# A minibinder against RimI, residue by residue

The target was ribosomal protein S18 acetylase RimI from Bacteroidota.

Target sequence: MKIRQAIRTDAAALAVLLTQLGYPPPQENLDFVVGKIETYSAETYRLLVCEVEGEVVGFISLHWFQIFHSPGRMGRITAFCVLERVRGQGIGQYMLAETEKFLVAQGCTSVEVTSNMRRLLTHDFYLKHGYAETSKRFIKSLVPKKS

Starting minibinder: MDELIEQVVKVIEAVVKKPEYAEILLGQVKQNARRLRKLLKKDPKAREKFVKYARKAAEALGKKKGKEFIAELLRLLGKEGEELAKYFEEFLKR

Predicted complex (target, then binder):
Amino acid sequence: MKIRQAIRTDAAALAVLLTQLGYPPPQENLDFVVGKIETYSAETYRLLVCEVEGEVVGFISLHWFQIFHSPGRMGRITAFCVLERVRGQGIGQYMLAETEKFLVAQGCTSVEVTSNMRRLLTHDFYLKHGYAETSKRFIKSLVPKKS
Amino acid sequence: MDELIEQVVKVIEAVVKKPEYAEILLGQVKQNARRLRKLLKKDPKAREKFVKYARKAAEALGKKKGKEFIAELLRLLGKEGEELAKYFEEFLKR
């Protein structure tokens, strides 16, 4: 297993993984995914992929930032997916451990997950790996509702 | 129909609209080569669909890039790619 930064030629694999998370089909996603690969090479962003025998089988998207009331940086996992057909092989655990090491190297003292319960990785997975379930997230749309 | 061929066709459709995305399709084929070879060997309808859409992508790329694209595509598919070469002769002779 190998974790690495995503590159442009990973876009089709990433689109498939996004479809598993409930996002549009690959032909509607490719421009979006290519743009995100570019954005996630910027400072304080990282899009990581996991390779097994040359196949991209998972991804984890993250960024990190300062919080006014905390002395360290906060890491944030914004999306995390492993292909259904290769689940149960420790890939998720491997990717999470490598991601946590990477975020520590970026000066992070904590990490949060903004995933919902409909993702293929459950909150039990995070609880098992030392994450604490705290409070519900409040979300408000800042764009007009469609008529 | 097998999920893999549907995923590949969707990426090919994107290449037809944006030929610069051909490298992404080749990356997809490379990453899934073993599964794709098996599918193309056992399923004549998947093979026919793959050939049809790959030809559309090659035409969208133009003479030189279309030839290079088909040559690399067939190389990535190994023995199954050799069996498919007969469906792409006009692109390879250009």

Nothing here was measured; every structure and every effect on binding was predicted.

## The far end of helix 2 and the face of helix 1

The first mutant had tyrosine in place of the binder's Arg35, a helix 2 residue that formed a salt bridge with target Glu55 and lay against the like-charged target Arg85. The change was predicted to hurt binding severely. No reliable complex emerged, perhaps partly because the salt bridge was gone, and the starting sequence remained the working design.

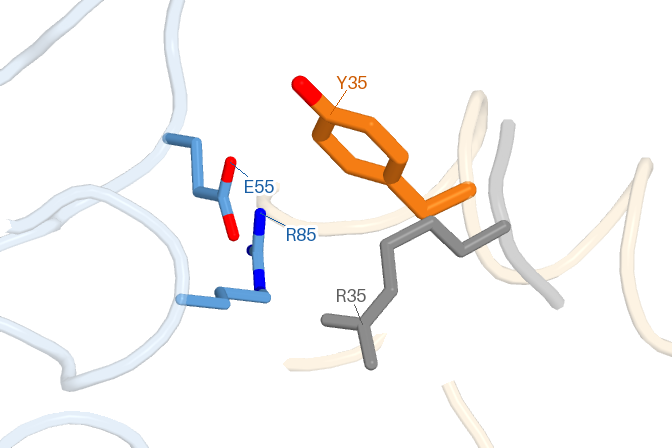
Tyrosine in place of Arg35, with the old side chain gray, the new one orange, and target Glu55 and Arg85 blue. These views use one predicted model apiece and draw its polar contacts as dashes; the text counts only contacts that most of the models share.

The next mutant combined alanine in place of Arg35 with isoleucine in place of Lys10, which reached from helix 1 to target Pro25 and Gln27. Next to the working design, it was predicted to bind far worse. It had no dependable placement on the target, and the two edits' contributions could not be separated.

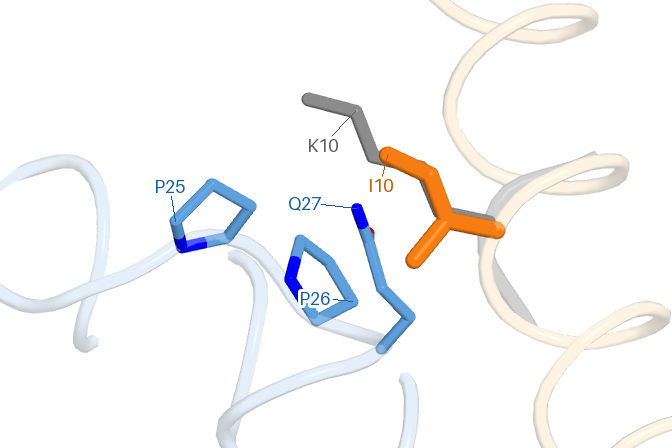
Isoleucine in place of Lys10, laid onto the earlier design's pose, near target Pro25, Pro26 and Gln27.

Methionine in place of Gln7 came with asparagine in place of Arg34. Gln7, in helix 1, had rested on target Val16, while Arg34, in helix 2, formed a salt bridge with target Glu53. Introduced into this binder, the pair was a large setback for predicted binding and left the bound arrangement uncertain. Losing the charge pair was a plausible cause, though methionine may have contributed.

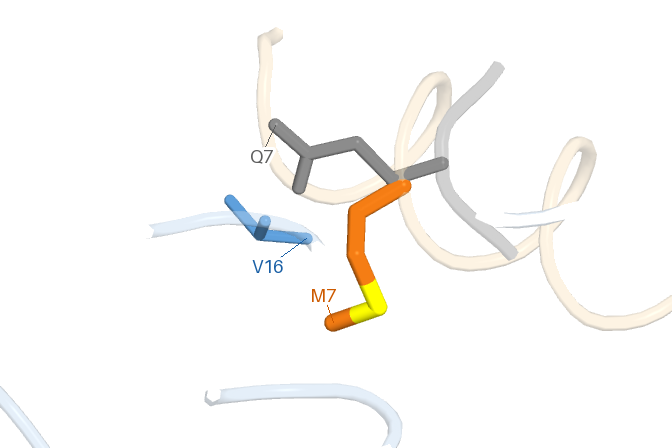
Methionine in place of Gln7, beside target Val16.

Serine in place of Gln31 was paired with glutamate in place of Arg35. Gln31, in helix 2, had hydrogen-bonded to target Asp10 and leaned on target Val56. This mutant was expected to show much weaker binding than the working design. Its contacts could not be trusted, but serine may have been too short to reach, or glutamate may have repelled target Glu55.

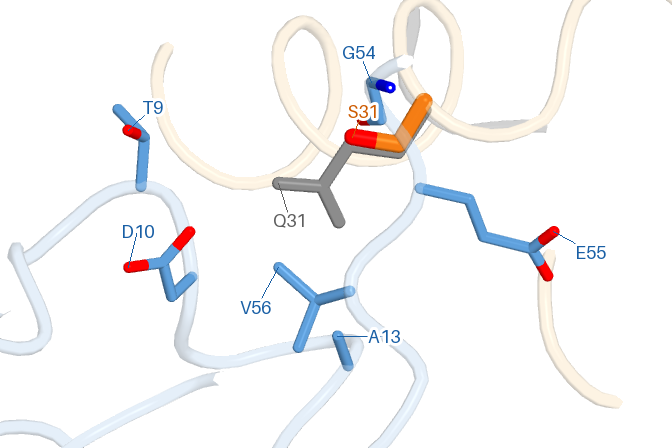
Serine in place of Gln31, laid onto the earlier design's pose, near target Asp10, Glu55 and Val56.

Glutamine in place of Glu13 removed a charge from a helix 1 residue that only grazed target Gln27. The change was neutral for predicted binding and was not kept. Glutamine made the same marginal contact, suggesting that the charge mattered little. Binder Val11 also came to rest on target Ala12, without evident benefit.

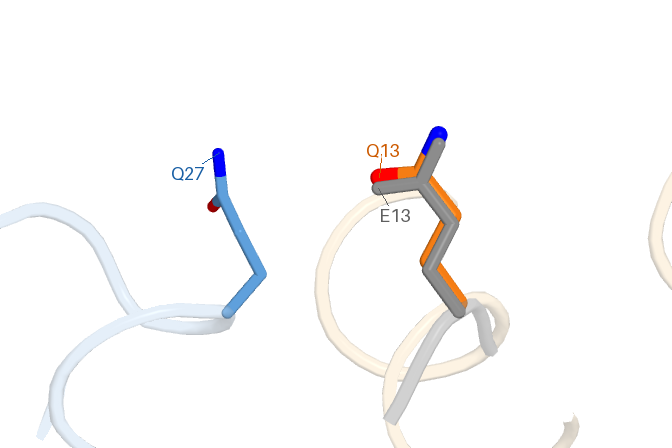
Glutamine in place of Glu13, near target Gln27.

## The start of helix 2 and the loop before it

Aspartate in place of Glu23 came with phenylalanine in place of Arg35. Glu23, early in helix 2, had formed a salt bridge with target Arg8 and touched target Thr9. Next to the working design, the mutant bound about equally well in prediction, and it was set aside. Asp23 preserved both contacts, Phe35 merely brushed target Arg85, and binder Gln31 traded its hydrogen bond to target Asp10 for one to the backbone of target Val56. The Arg35 salt bridge thus seemed dispensable here, and the contacts did not explain why tyrosine had fared so differently.

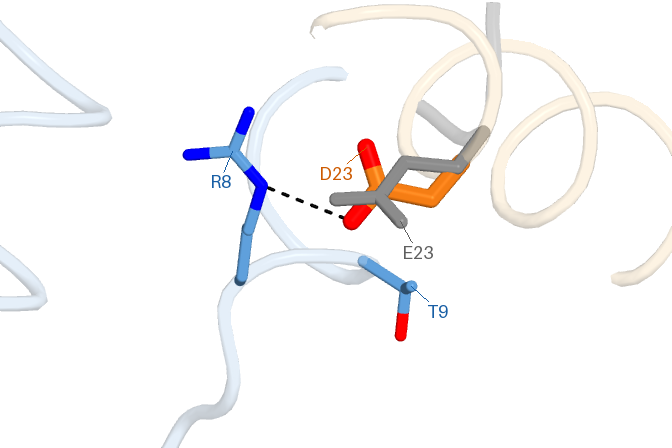
Aspartate in place of Glu23, beside target Arg8 and Thr9.

Alanine in place of Gly27 added a methyl group where helix 2 scarcely reached target Thr9. Introduced into this binder, it improved predicted binding, and the mutant became the working design. Ala27 now packed against that threonine, and binder Val11 against target Ala12. The methyl probably filled a small gap, and alanine's greater preference for helices may also have steadied the backbone.

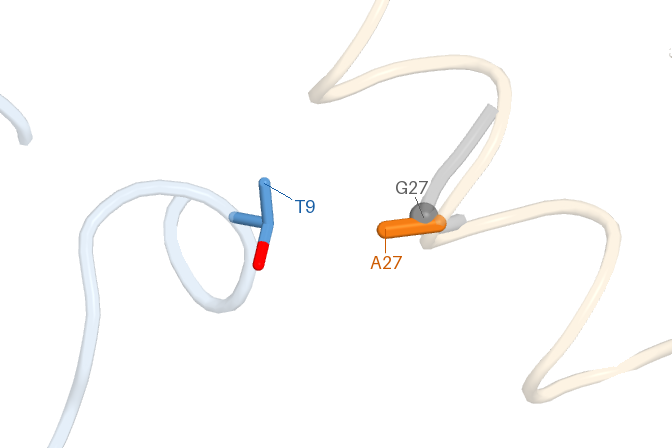
Alanine in place of Gly27, beside target Thr9.

Histidine in place of Tyr21 was combined with lysine in place of Gln28. From the binder's loop, Tyr21 had contacted target Arg8, Leu30, Asp31 and Val34, hydrogen-bonding to the aspartate, while Gln28 in helix 2 lay on target Ala12. The mutant would presumably bind far more weakly than the working design. No convincing complex was found. The smaller ring may have covered less surface, or lysine may have brought charge onto a nonpolar patch.

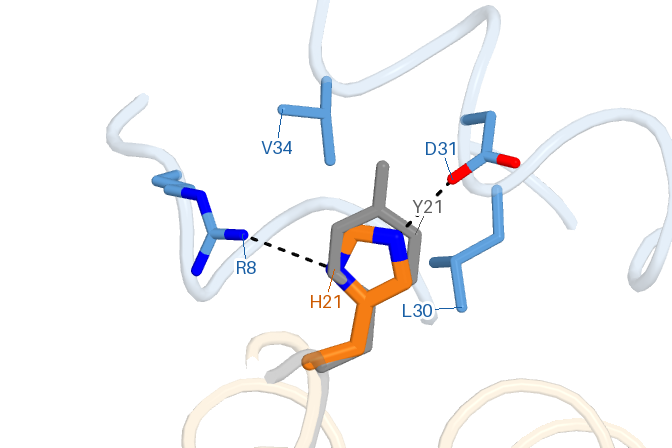
Histidine in place of Tyr21, among target Arg8, Leu30, Asp31 and Val34.

Aspartate in place of Glu23, the partner of target Arg8, returned alongside leucine in place of Gln31, which touched target Asp10 and Val56. The changes hurt predicted binding badly, leaving no trustworthy pose. Because aspartate had been tolerated earlier, albeit in another background, suspicion fell on leucine, whose side chain could offer no hydrogen bond.

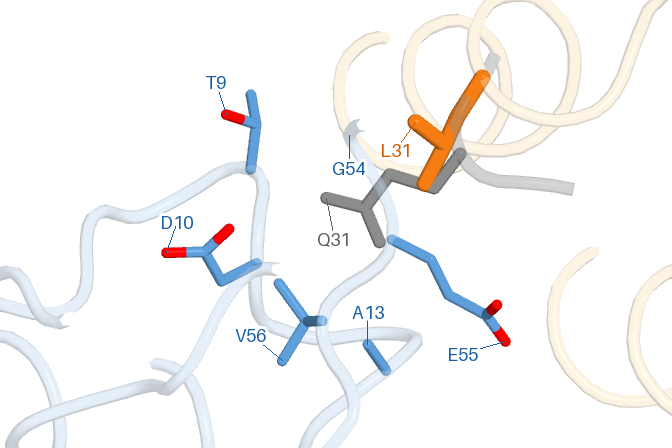
Leucine in place of Gln31, near target Asp10, Glu55 and Val56.

## The surface around target Val16 and Leu30

Methionine in place of Gln7 was next paired with arginine in place of Lys10. Gln7 had touched target Val16, and Lys10 lay along target Pro25, Pro26 and Gln27. Next to the working design, this mutant was predicted to bind worse. Both positions kept their partners, Arg10 gained a backbone-to-backbone hydrogen bond with target Gln27, and binder Val11 and Glu13 settled against target Pro26 and Gln27, respectively. These added contacts left the decline unexplained.

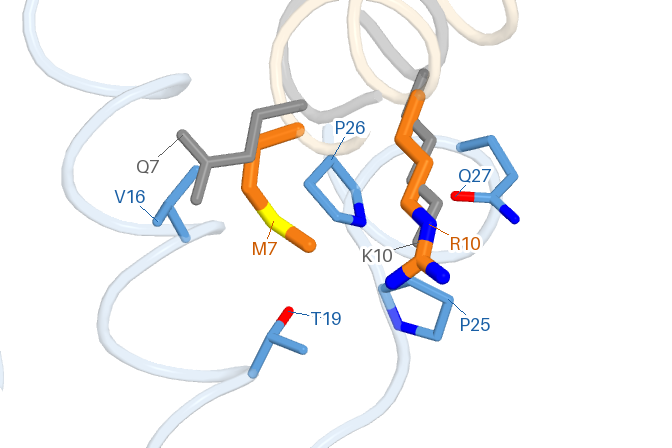
Arginine in place of Lys10 and methionine in place of Gln7, near target Val16, Pro25, Pro26 and Gln27.

Glutamate in place of Gln7 came with phenylalanine in place of Gln28. The two glutamines had touched target Val16 and Ala12, respectively. Introduced together, the edits were a large improvement for predicted binding, and both joined Ala27 in the working design. Glu7 still met target Val16, whereas Phe28 spread across target Ala12, Ala13 and Val16, and binder Val11 reached target Pro26. Small nonpolar side chains leave room for a flat ring to lie close and exclude water, so phenylalanine was the likelier contributor, although neither edit was tested alone.

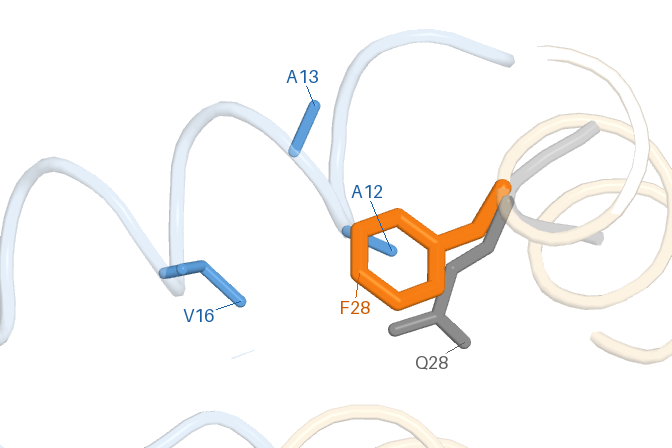
Phenylalanine in place of Gln28, beside target Ala12, Ala13 and Val16.

Aspartate in place of Tyr21 removed the ring that lay on target Leu30, Asp31 and Val34, together with its hydrogen bond. The mutant was expected to show weaker binding than the working design. Asp21 formed a salt bridge with target Arg8 but sat near the like-charged target Asp31. The new pairing apparently could not repay the repulsion and lost packing.

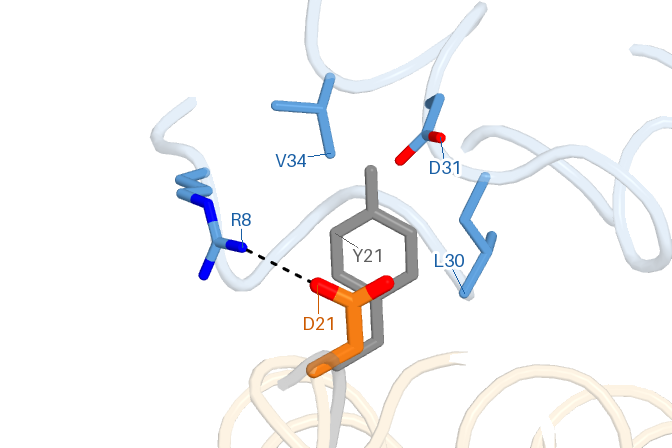
Aspartate in place of Tyr21, among target Arg8, Leu30, Asp31 and Val34.

Asparagine in place of Lys10 accompanied tryptophan in place of Ile24. Lys10 had lain along target Pro25 to Gln27, and Ile24, in helix 2, nestled against target Ala11, Ala12 and Leu30. The changes were computed to hurt binding greatly. The binder could not be placed with confidence, possibly because tryptophan was too bulky for the space isoleucine had filled.

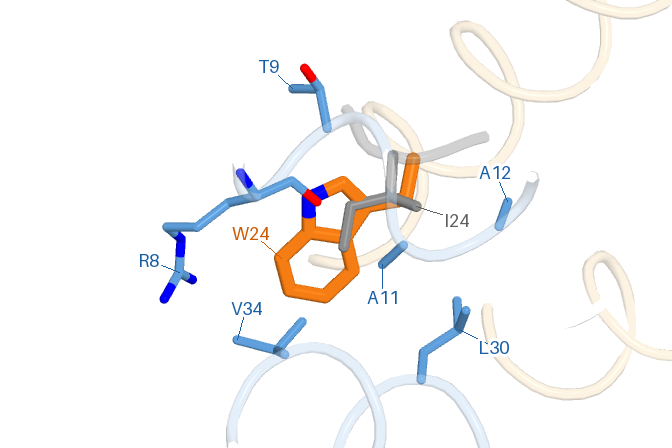
Tryptophan in place of Ile24, near target Ala11, Ala12 and Leu30.

## Around target Gln27 and Thr9

Leucine in place of Glu13 revisited the helix 1 position that skimmed target Gln27. Next to the working design, the mutant was predicted to bind about equally well and was not adopted. Leucine hardly touched that glutamine either, so the position probably lay too far out to matter much.

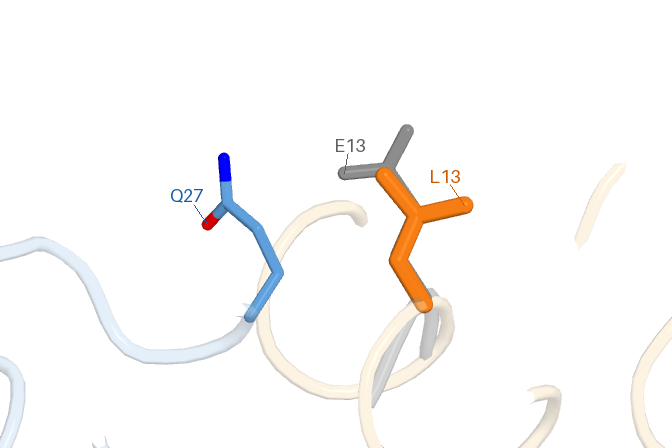
Leucine in place of Glu13, near target Gln27.

Glutamate in place of Ala27 put a longer, charged side chain where the methyl had met target Thr9. Introduced into this binder, it was neutral for modelled binding, and alanine stayed. Glu27 still packed on the threonine, suggesting that having a side chain here mattered more than its identity.

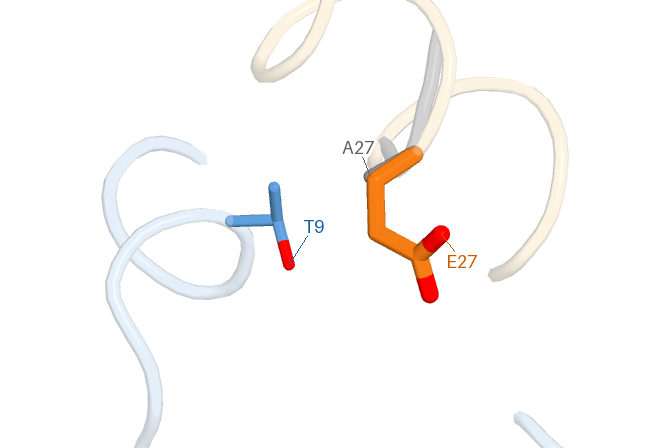
Glutamate in place of Ala27, beside target Thr9.

Tyrosine in place of Lys17 came with serine in place of Ile24. Lys17, in helix 1, had only glancing contact with target Gln27, while Ile24 sat against target Ala11, Ala12 and Leu30. This mutant would presumably bind much more weakly than the working design. It yielded no credible bound structure. Small, polar serine may have left the nonpolar site unfilled, though an effect of tyrosine could not be excluded.

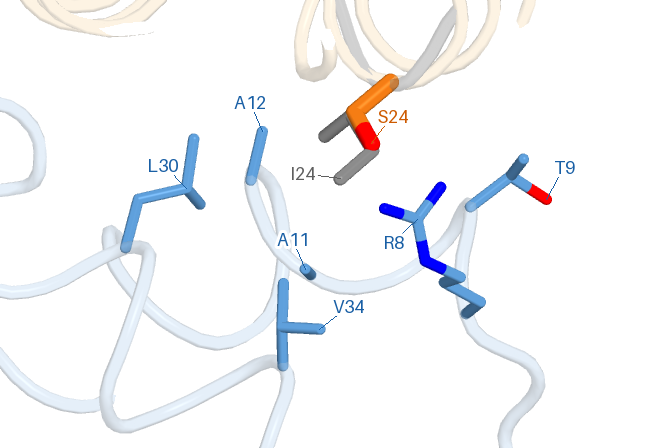
Serine in place of Ile24, laid onto the earlier design's pose, near target Ala11, Ala12 and Leu30.

Asparagine in place of Lys10, the residue lying along target Pro25 to Gln27, was then tried alone. The change was neutral for predicted binding, and lysine was retained. Asn10 lost target Pro25 but kept the other two partners and hydrogen-bonded to target Gln27, including backbone to backbone, which may have compensated. This pointed to tryptophan at position 24 as the main problem in the earlier pair.

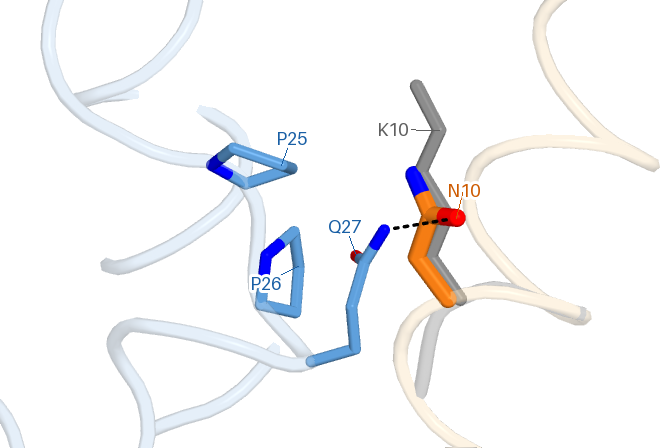
Asparagine in place of Lys10, near target Pro25, Pro26 and Gln27.

## The interface as a whole

The best design carried glutamate in place of Gln7, alanine in place of Gly27 and phenylalanine in place of Gln28. Its interface was modelled with confidence, and it was predicted to bind far better than the start.

Final sequence: MDELIEEVVKVIEAVVKKPEYAEILLAFVKQNARRLRKLLKKDPKAREKFVKYARKAAEALGKKKGKEFIAELLRLLGKEGEELAKYFEEFLKR

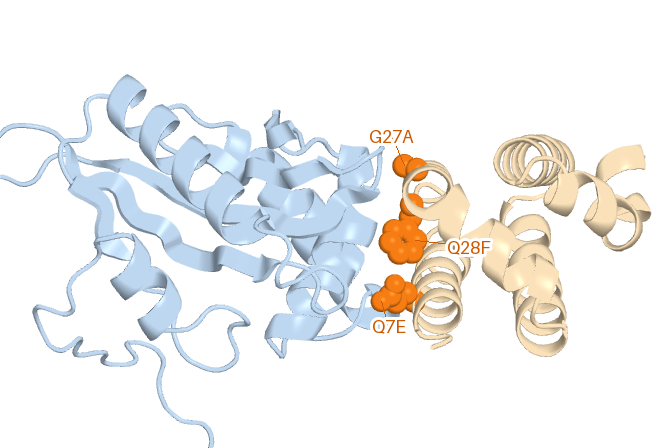
The final complex, with the target pale blue, the binder pale orange, and side chains that differ from the start as orange spheres.

The predictions favored a binder with a well-fitted nonpolar center: Ile24 against target Ala11, Ala12 and Leu30, and Tyr21 covering target Leu30 and Val34 while hydrogen-bonding to target Asp31. They also favored Phe28 over target Ala12, Ala13 and Val16, at least alongside Glu7, and a side chain at position 27, where alanine sufficed to reach target Thr9.

Around that center, the favored design paired binder Lys18, Glu23, Arg34 and Arg35 with target Asp31, Arg8, Glu53 and Glu55, respectively, and kept a hydrogen-bonding glutamine at position 31. Binder position 13 accepted both polar and nonpolar replacements, and position 10 accepted asparagine. The predictions argued against aspartate at 21 and tyrosine at 35. Less directly, through paired edits, they discouraged a much larger or a small polar residue at 24, serine or leucine at 31, and loss of the positive charge at 34.